# Mutating a nanobody against ribosomal protein bS6

The target is small ribosomal subunit protein bS6 from Candidatus Paceibacterota: MSLKILPKKEIRAYELTLLLPANLTSDELETARGELRELLKKHQATITEEADWGRKYLAYTIKHTGTRHNEANYLHWIVSTAPKQIAKLEFELHNAPRVIRHLLVVAEPKKNPAPTPTEEKQAV

The starting binder is a nanobody, numbered sequentially along its chain: QVQLVESGGGLVQVGGSLRLSCVVSGSTLGIKLMGWYRQAPGKRREMVADIFSDGFIIYAGSVKGRFTISRDNAKKTSYLQMNNVKPEDTGVYYCRLEKRGVYWGQGTQVTVSS

The predicted pose of the binder on its target:
Amino acid sequence: MSLKILPKKEIRAYELTLLLPANLTSDELETARGELRELLKKHQATITEEADWGRKYLAYTIKHTGTRHNEANYLHWIVSTAPKQIAKLEFELHNAPRVIRHLLVVAEPKKNPAPTPTEEKQAV
Amino acid sequence: QVQLVESGGGLVQVGGSLRLSCVVSGSTLGIKLMGWYRQAPGKRREMVADIFSDGFIIYAGSVKGRFTISRDNAKKTSYLQMNNVKPEDTGVYYCRLEKRGVYWGQGTQVTVSS
């Protein structure tokens, strides 16, 4: 009965925050999104949700890759991949010239979900 | 296990000020981001302000210049100072924390009245 236990790839969900330059046109932003989707696909990362939280404003102007920024496009994606891919993803995101800042953390929707206005009466 | 408890919400008049607090219980090691979000009735939840572990701060355009996010690491607390409040600031304000995972507080109601 020893053959039932196989090595399995462990897959976890992650939240990915991305700040992209605000001076991108709509076409350029979509191109940047496509580049990021390909980067994730290269690391066997599946995107389960893509949210665009719109334009946000920095507390102060920063300089990134020779360009000054005082605002950014704020993207928030849910991605699933093996934890062993995370270090490589972090490295590539850090070096992606269109990414001002990223944050990649384990998603834990079950333990502390975002409060929902749902109304749920009682279950059975 | 990390828990977040917001406080400081309530009724405030247009043009007034209110300070929200979010206390973290549990370990604060490895916090990457603390933030404030809000949700008005019938609307989607929106980001209000984020402060990253290195001090990088970003705001929603609707609150820039009026709201200030800060943190006190010794007290394990994030603050949202709301100045010059407007009716559209009415909603439930949630504290959010990212470290190894994502954590949310229970929310605190802010109601702006004329």
């Amino acid at each position: 009965m020893s053959l039932k236990i196989l090595p399995k790839k462990e897959i976890r969900a992650y939240e990915l925050t991305l700040l992209l330059p605000a001076n991108l046109t709509s076409d350029e932003l979509e191109t940047a999104r496509g580049e990021l989707r390909e980067l994730l696909k290269k690391h066997q990362a599946t995107i389960t949700e893509e949210a665009d939280w719109g334009r946000k404003y920095l507390a102060y102007t920063i300089k990134h890759t020779g360009t000054r920024h005082n605002e950014a496009n704020y993207l928030h994606w849910i991605v699933s991949t093996a934890p062993k891919q995370i270090a490589k993803l972090e490295f590539e995101l850090h070096n992606a010239p269109r990414v001002i800042r990223h944050l990649l953390v384990v998603a834990e929707p079950k333990k502390n979900p975002a409060p929902t206005p749902t109304e749920e009466k009682q279950a059975v | 296990q990390v828990q977040l408890v917001e406080s400081g919400g309530g009724l405030v008049q247009v043009g007034g000020s209110l300070r929200l607090s979010c206390v973290v219980s549990g370990s604060t090691l490895g916090i990457k981001l603390m933030g404030w979000y809000r949700q008005a009735p019938g609307k989607r939840r929106e980001m209000v302000a984020d402060i990253f572990s290195d001090g990088f701060i970003i705001y929603a355009g609707s609150v820039k210049g009026r709201f200030t996010i800060s943190r006190d690491n010794a007290k394990k607390t994030s603050y949202l100072q709301m100045n010059n409040v407007k009716p559209e600031d009415t909603g439930v304000y949630y504290c959010r924390l990212e470290k190894r995972g994502v954590y949310w507080g229970q929310g605190t109601q802010v109601t702006v009245s004329s």

All structures and binding effects here are computed predictions, and experiments might show something different.

1. The complex with the binder bearing F56→M, in CDR2, is predicted to be tighter than with the starting design. Phenylalanine rests against target residues L19, L58, I62 and R101. Methionine keeps all of these except I62, while binder K32 loses touch with target V105. A slimmer, flexible side chain may settle more comfortably into this largely nonpolar patch. This mutant becomes the baseline, the design on which further mutations are made and judged.

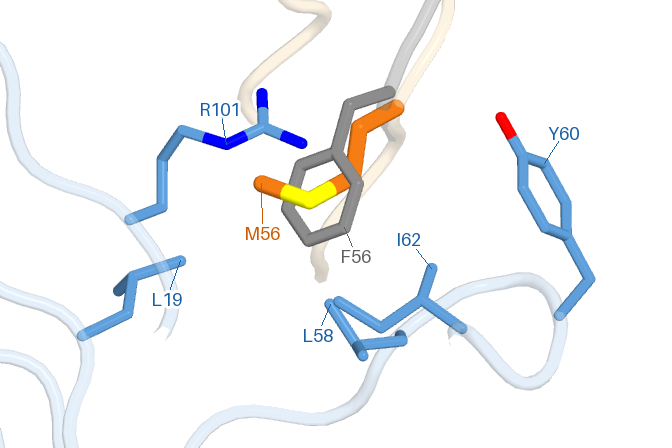
F56→M beside target L19, L58, I62 and R101, with the old side chain gray, the new one orange and target residues blue. In every panel, a dashed line is a polar contact in that particular model; only those that persist from model to model count as bonds in the text.

2. Assessed for binding to the target, the CDR3 mutant V102→K is predicted to bind far less strongly than the baseline. Valine lies against target E15, so lysine might seem to offer a salt bridge. The mutant cannot be placed reliably on the target, however, which leaves no contacts to inspect. Perhaps the compact shape of valine matters more here than an opposite charge. V102 stays.

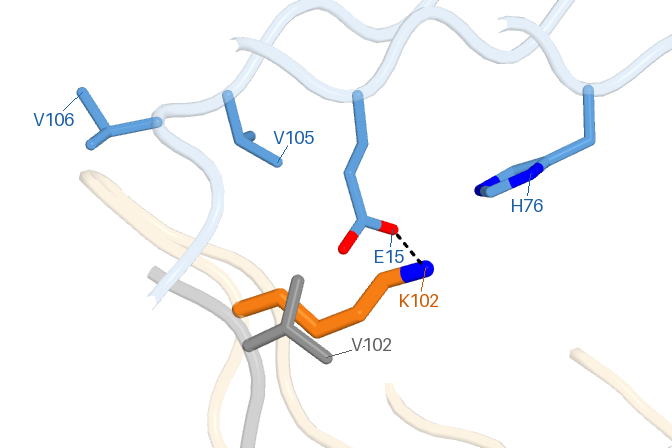
V102→K with target E15, H76, V105 and V106.

3. With V102→I, the modelled binder grips the target far worse. Isoleucine keeps the contact with target E15 and reaches target V105 as well, but over in CDR2, binder I58 loses target Y74 and binder Y59 loses target A59. The extra carbon may nudge the whole binder out of its seat, so that a local gain costs packing elsewhere. The baseline is unchanged.

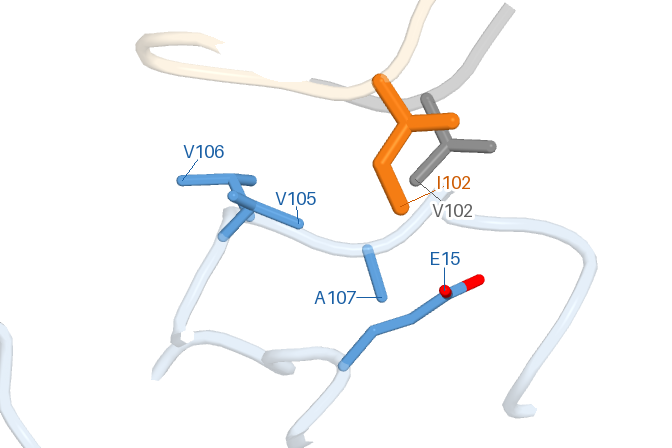
V102→I with target E15, V105, V106 and A107.

4. The predicted affinity of the CDR1 mutant K32→P falls sharply. Lysine leans on target L103, whereas the proline mutant yields no dependable bound structure. Proline removes the long side chain, restricts the backbone and cannot donate a backbone hydrogen bond, so either lost packing or a distorted loop could be responsible. The mutation is dropped.

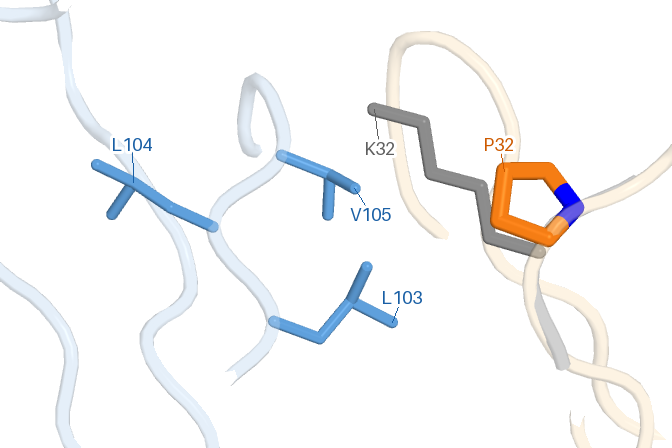
K32→P with target L103, L104 and V105.

5. It would seem from the prediction that G55→R, in CDR2, leaves affinity lower. The glycine backbone forms a hydrogen bond to target Y60, while arginine loses that bond and only grazes the tyrosine. Glycine can adopt backbone angles that other residues find costly, and the loop may need that freedom to reach its partner. G55 is kept.

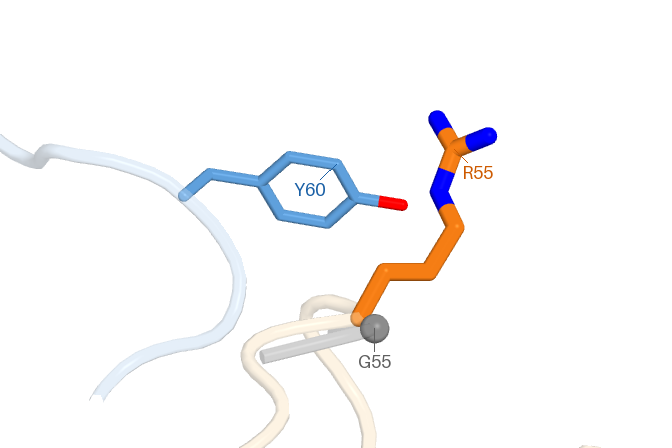
G55→R beside target Y60.

6. For the CDR2 mutant D50→F, we'd expect binding to be much weaker than the baseline's. Aspartate forms a hydrogen bond with target Y74, and with phenylalanine in its place the binder's position is uncertain. The ring cannot replace that bond and may be too bulky for the space, even with nonpolar target residues nearby. D50 stays.

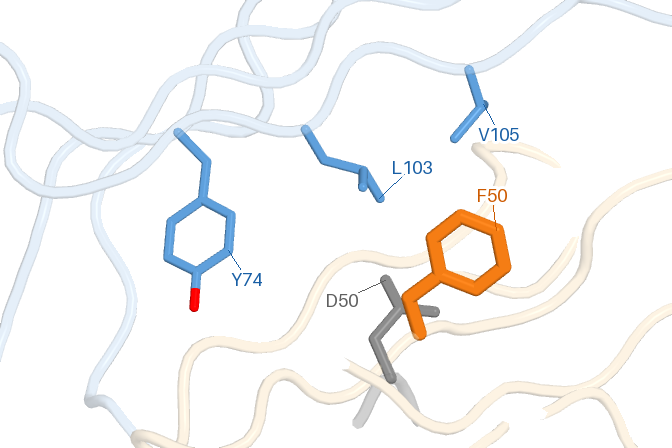
D50→F with target Y74, L103 and V105.

7. The complex with the binder bearing M56→D is predicted to be far looser than with the baseline. Methionine touches target L19, L58 and R101, and although aspartate could in principle pair with the arginine, no convincing bound arrangement emerges. Burying a charge beside leucines means stripping away its water, a cost that the nearby positive charge probably fails to repay. M56 is retained.

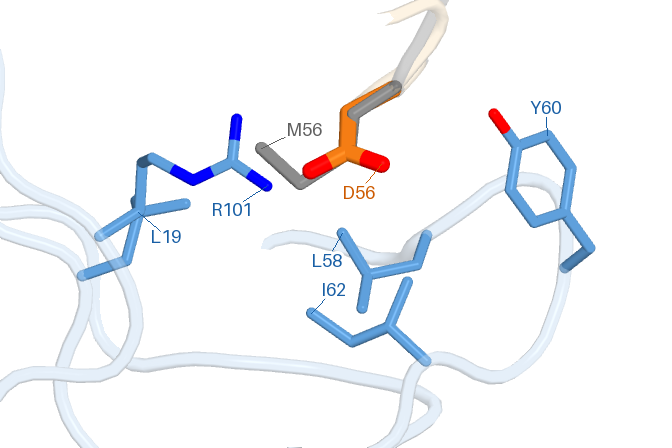
M56→D laid onto the baseline's pose, with target L19, L58, I62 and R101.

8. When binding is computed for M56→E, the mutant binds far less strongly than the baseline. Glutamate is closer to methionine in length, yet it too gives no trustworthy complex in place of the packing against target L19, L58 and R101. This suggests that the trouble with aspartate lies more in its charge than in its short reach. The baseline stands.

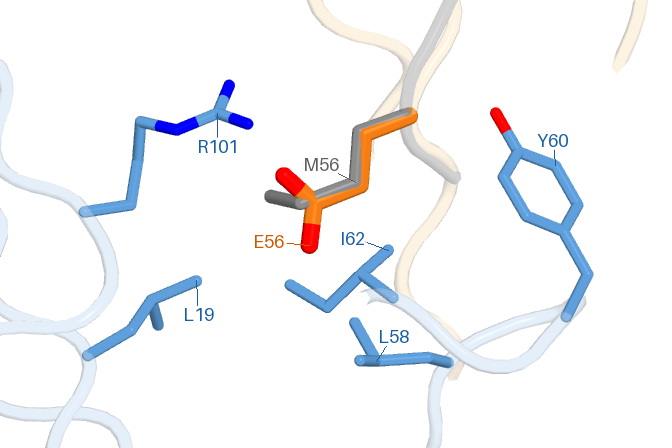
M56→E laid onto the baseline's pose, with target L19, L58, I62 and R101.

9. With I58→L, in CDR2, the binder is predicted to grip the target better. Isoleucine sits among target L19, K56, Y57, L58 and Y74. Leucine keeps all but Y57, and binder framework residue W104 picks up target N112. The two side chains have the same size and similar greasiness, so moving the branch away from the backbone may simply give a better fit. I58→L joins F56→M in the baseline.

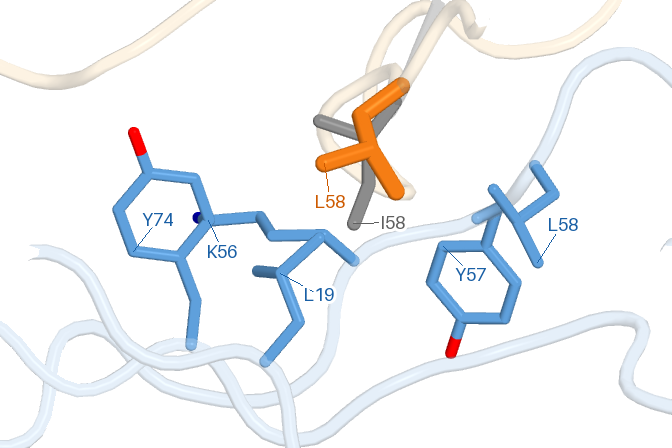
Binder I58→L with target L19, K56, Y57, L58 and Y74.

10. When M56→E is made on this new baseline, predicted affinity drops steeply. Methionine still lies against target L19, L58 and R101, and the glutamate mutant again has no well-defined place on the target. The nearby leucine at binder position 58 apparently does nothing to make this patch accept an acid. Methionine stays.

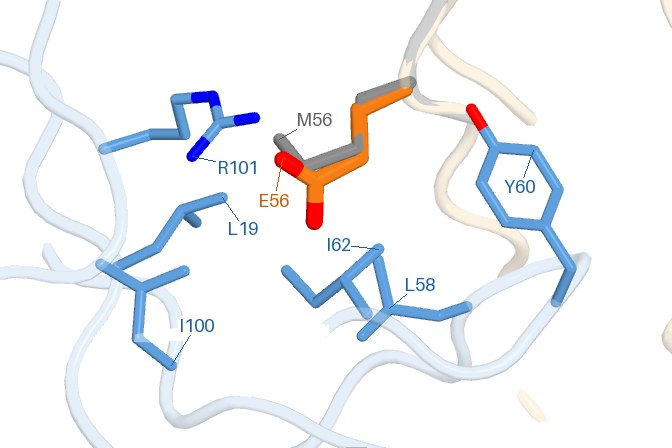
M56→E laid onto the updated baseline's pose, with target L19, L58, I62, I100 and R101.

11. It would seem that V102→P leaves computed affinity lower. Proline preserves valine's contact with target E15 and adds target A107 and E108, but the backbone hydrogen bond from binder G55 to target Y60 disappears. As with isoleucine, new contacts in CDR3 come with a loss in CDR2, suggesting that valine's shape helps both loops sit well at once. V102 is kept.

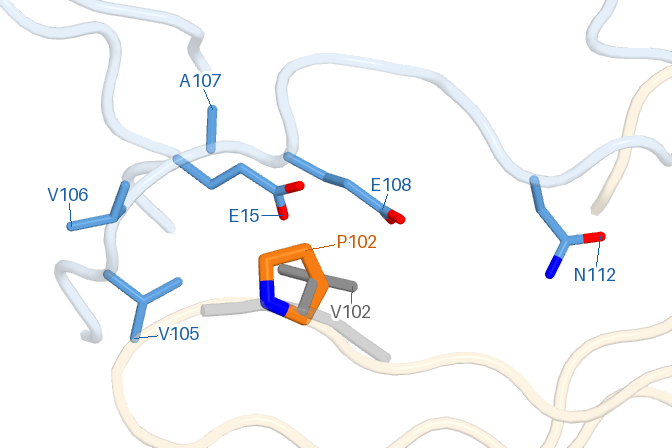
V102→P with target E15, V105, A107 and E108.

12. For the CDR3 mutant R100→F, we'd expect binding on par with the baseline's. Either residue forms a hydrogen bond from its own backbone to that of target V106, which probably explains why so different a side chain is tolerated. Binder framework residue Y37 gains a contact with target P117, to no evident benefit. The mutation is not carried forward.

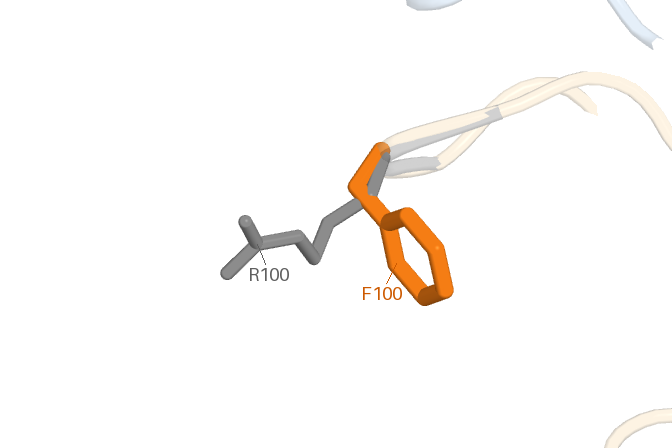
R100→F, with no target residue close enough to be drawn.

13. The modelled complex with the binder bearing K99→R, also in CDR3, is about as tight as with the baseline. Both side chains are positive, and both merely brush target V105. Elsewhere, binder K32 regains target V105, binder K64 loses its hydrogen bond to the backbone of target L58, and binder W104 parts from target N112. These shifts may cancel out or matter little. K99 stays.

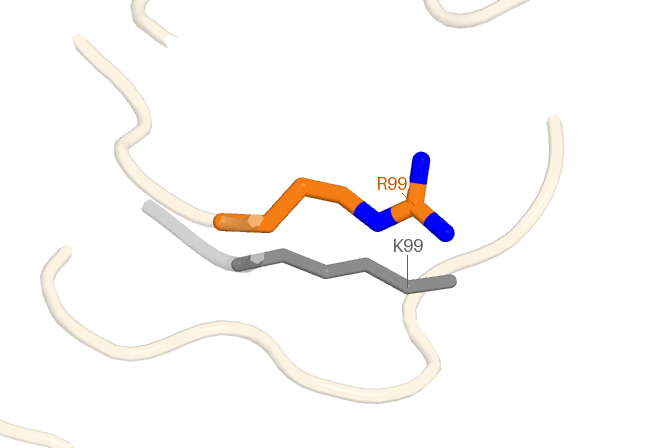
K99→R, with no target residue near enough to appear.

14. Assessed for binding, the CDR2 mutant F52→W is predicted to bind more strongly than the baseline. Phenylalanine in the baseline rests only on target L103, whereas tryptophan spreads across target T17, L19, R101, H102 and L103. Its larger ring plausibly covers a part of the target's strands that phenylalanine leaves open, while keeping the position aromatic. F52→W enters the baseline.

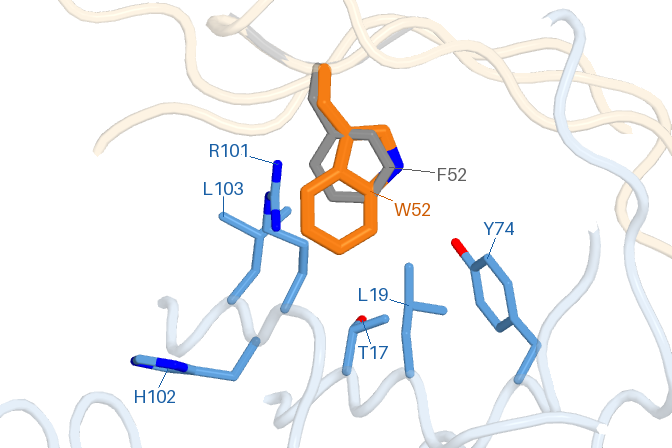
F52→W with target T17, L19, R101, H102 and L103.

15. With D54→W, in the same loop, the binder is expected to grip the target worse. Aspartate forms a salt bridge with target R101, which tryptophan trades for packing against target L103. Binder Y94 gains target P115, but the backbone hydrogen bond between binder R100 and target V106 is lost. The added packing seems a poor exchange for these polar links, and D54 is retained.

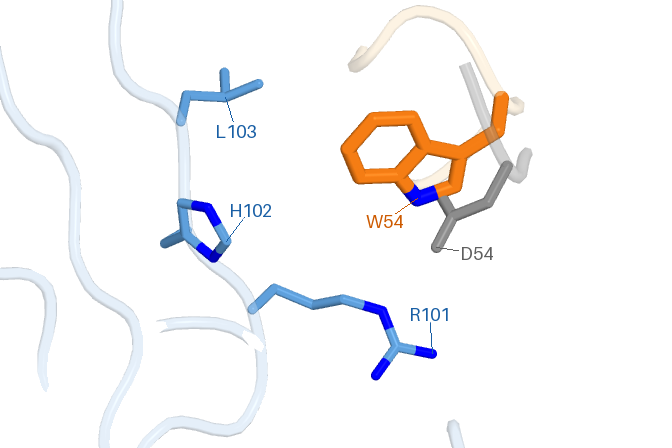
D54→W with target R101, H102 and L103.

16. For L58→I, which restores the binder's original residue, predicted affinity decreases greatly. Both side chains touch target L19, K56, L58 and Y74, so the contacts do not explain the loss. The direction agrees with mutant 9, and the larger gap might mean that side-chain shape matters more once binder W52 also presses on target L19. Leucine stays.

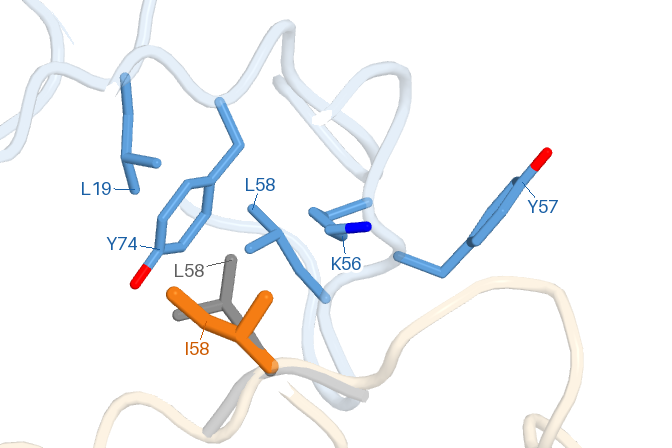
Binder L58→I with target L19, K56, Y57, L58 and Y74.

The best design overall is mutant 14, which carries F52→W, F56→M and I58→L. It is predicted to bind far better than the starting nanobody, and its interface is modelled with confidence.

Its sequence is: QVQLVESGGGLVQVGGSLRLSCVVSGSTLGIKLMGWYRQAPGKRREMVADIWSDGMILYAGSVKGRFTISRDNAKKTSYLQMNNVKPEDTGVYYCRLEKRGVYWGQGTQVTVSS

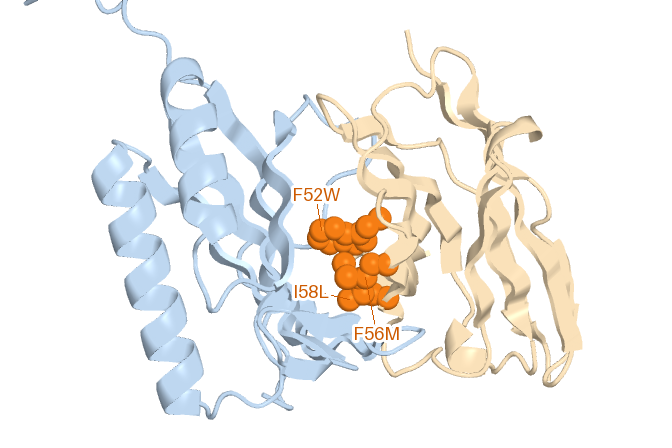
The whole final complex, with the target pale blue, the binder pale orange and the side chains of binder W52, M56 and L58 as orange spheres.

For this target, the predictions favor a CDR2 that lays well-fitted nonpolar side chains on the strands around target L19. That means a broad tryptophan ring at binder position 52, a flexible methionine at 56 and leucine in preference to isoleucine at 58. Beside this core, binder framework residues Y37 and M47 cover target W53, and CDR1 residues K32 and L33 meet target L103, though of these only K32 is probed by mutation.

Around the nonpolar patch, the predictions favor keeping the polar links from binder D50 to target Y74 and from binder D54 to target R101, along with glycine at binder position 55 and valine at 102. The final model also retains a salt bridge from binder R96 to target E15, and backbone hydrogen bonds from binder I57, Y59 and R100 to target A59, Y57 and V106, respectively. Binder positions 99 and 100 each accept the one substitution tried, without gain.

In the binder, the predictions argue against acids at 56, bulky aromatics in place of the aspartates at 50 and 54, proline at 32, arginine at 55, and lysine, isoleucine or proline at 102. A nearby opposite charge or an extra contact is not enough in these models, which favor side chains that fit their own site while leaving the main interactions elsewhere intact.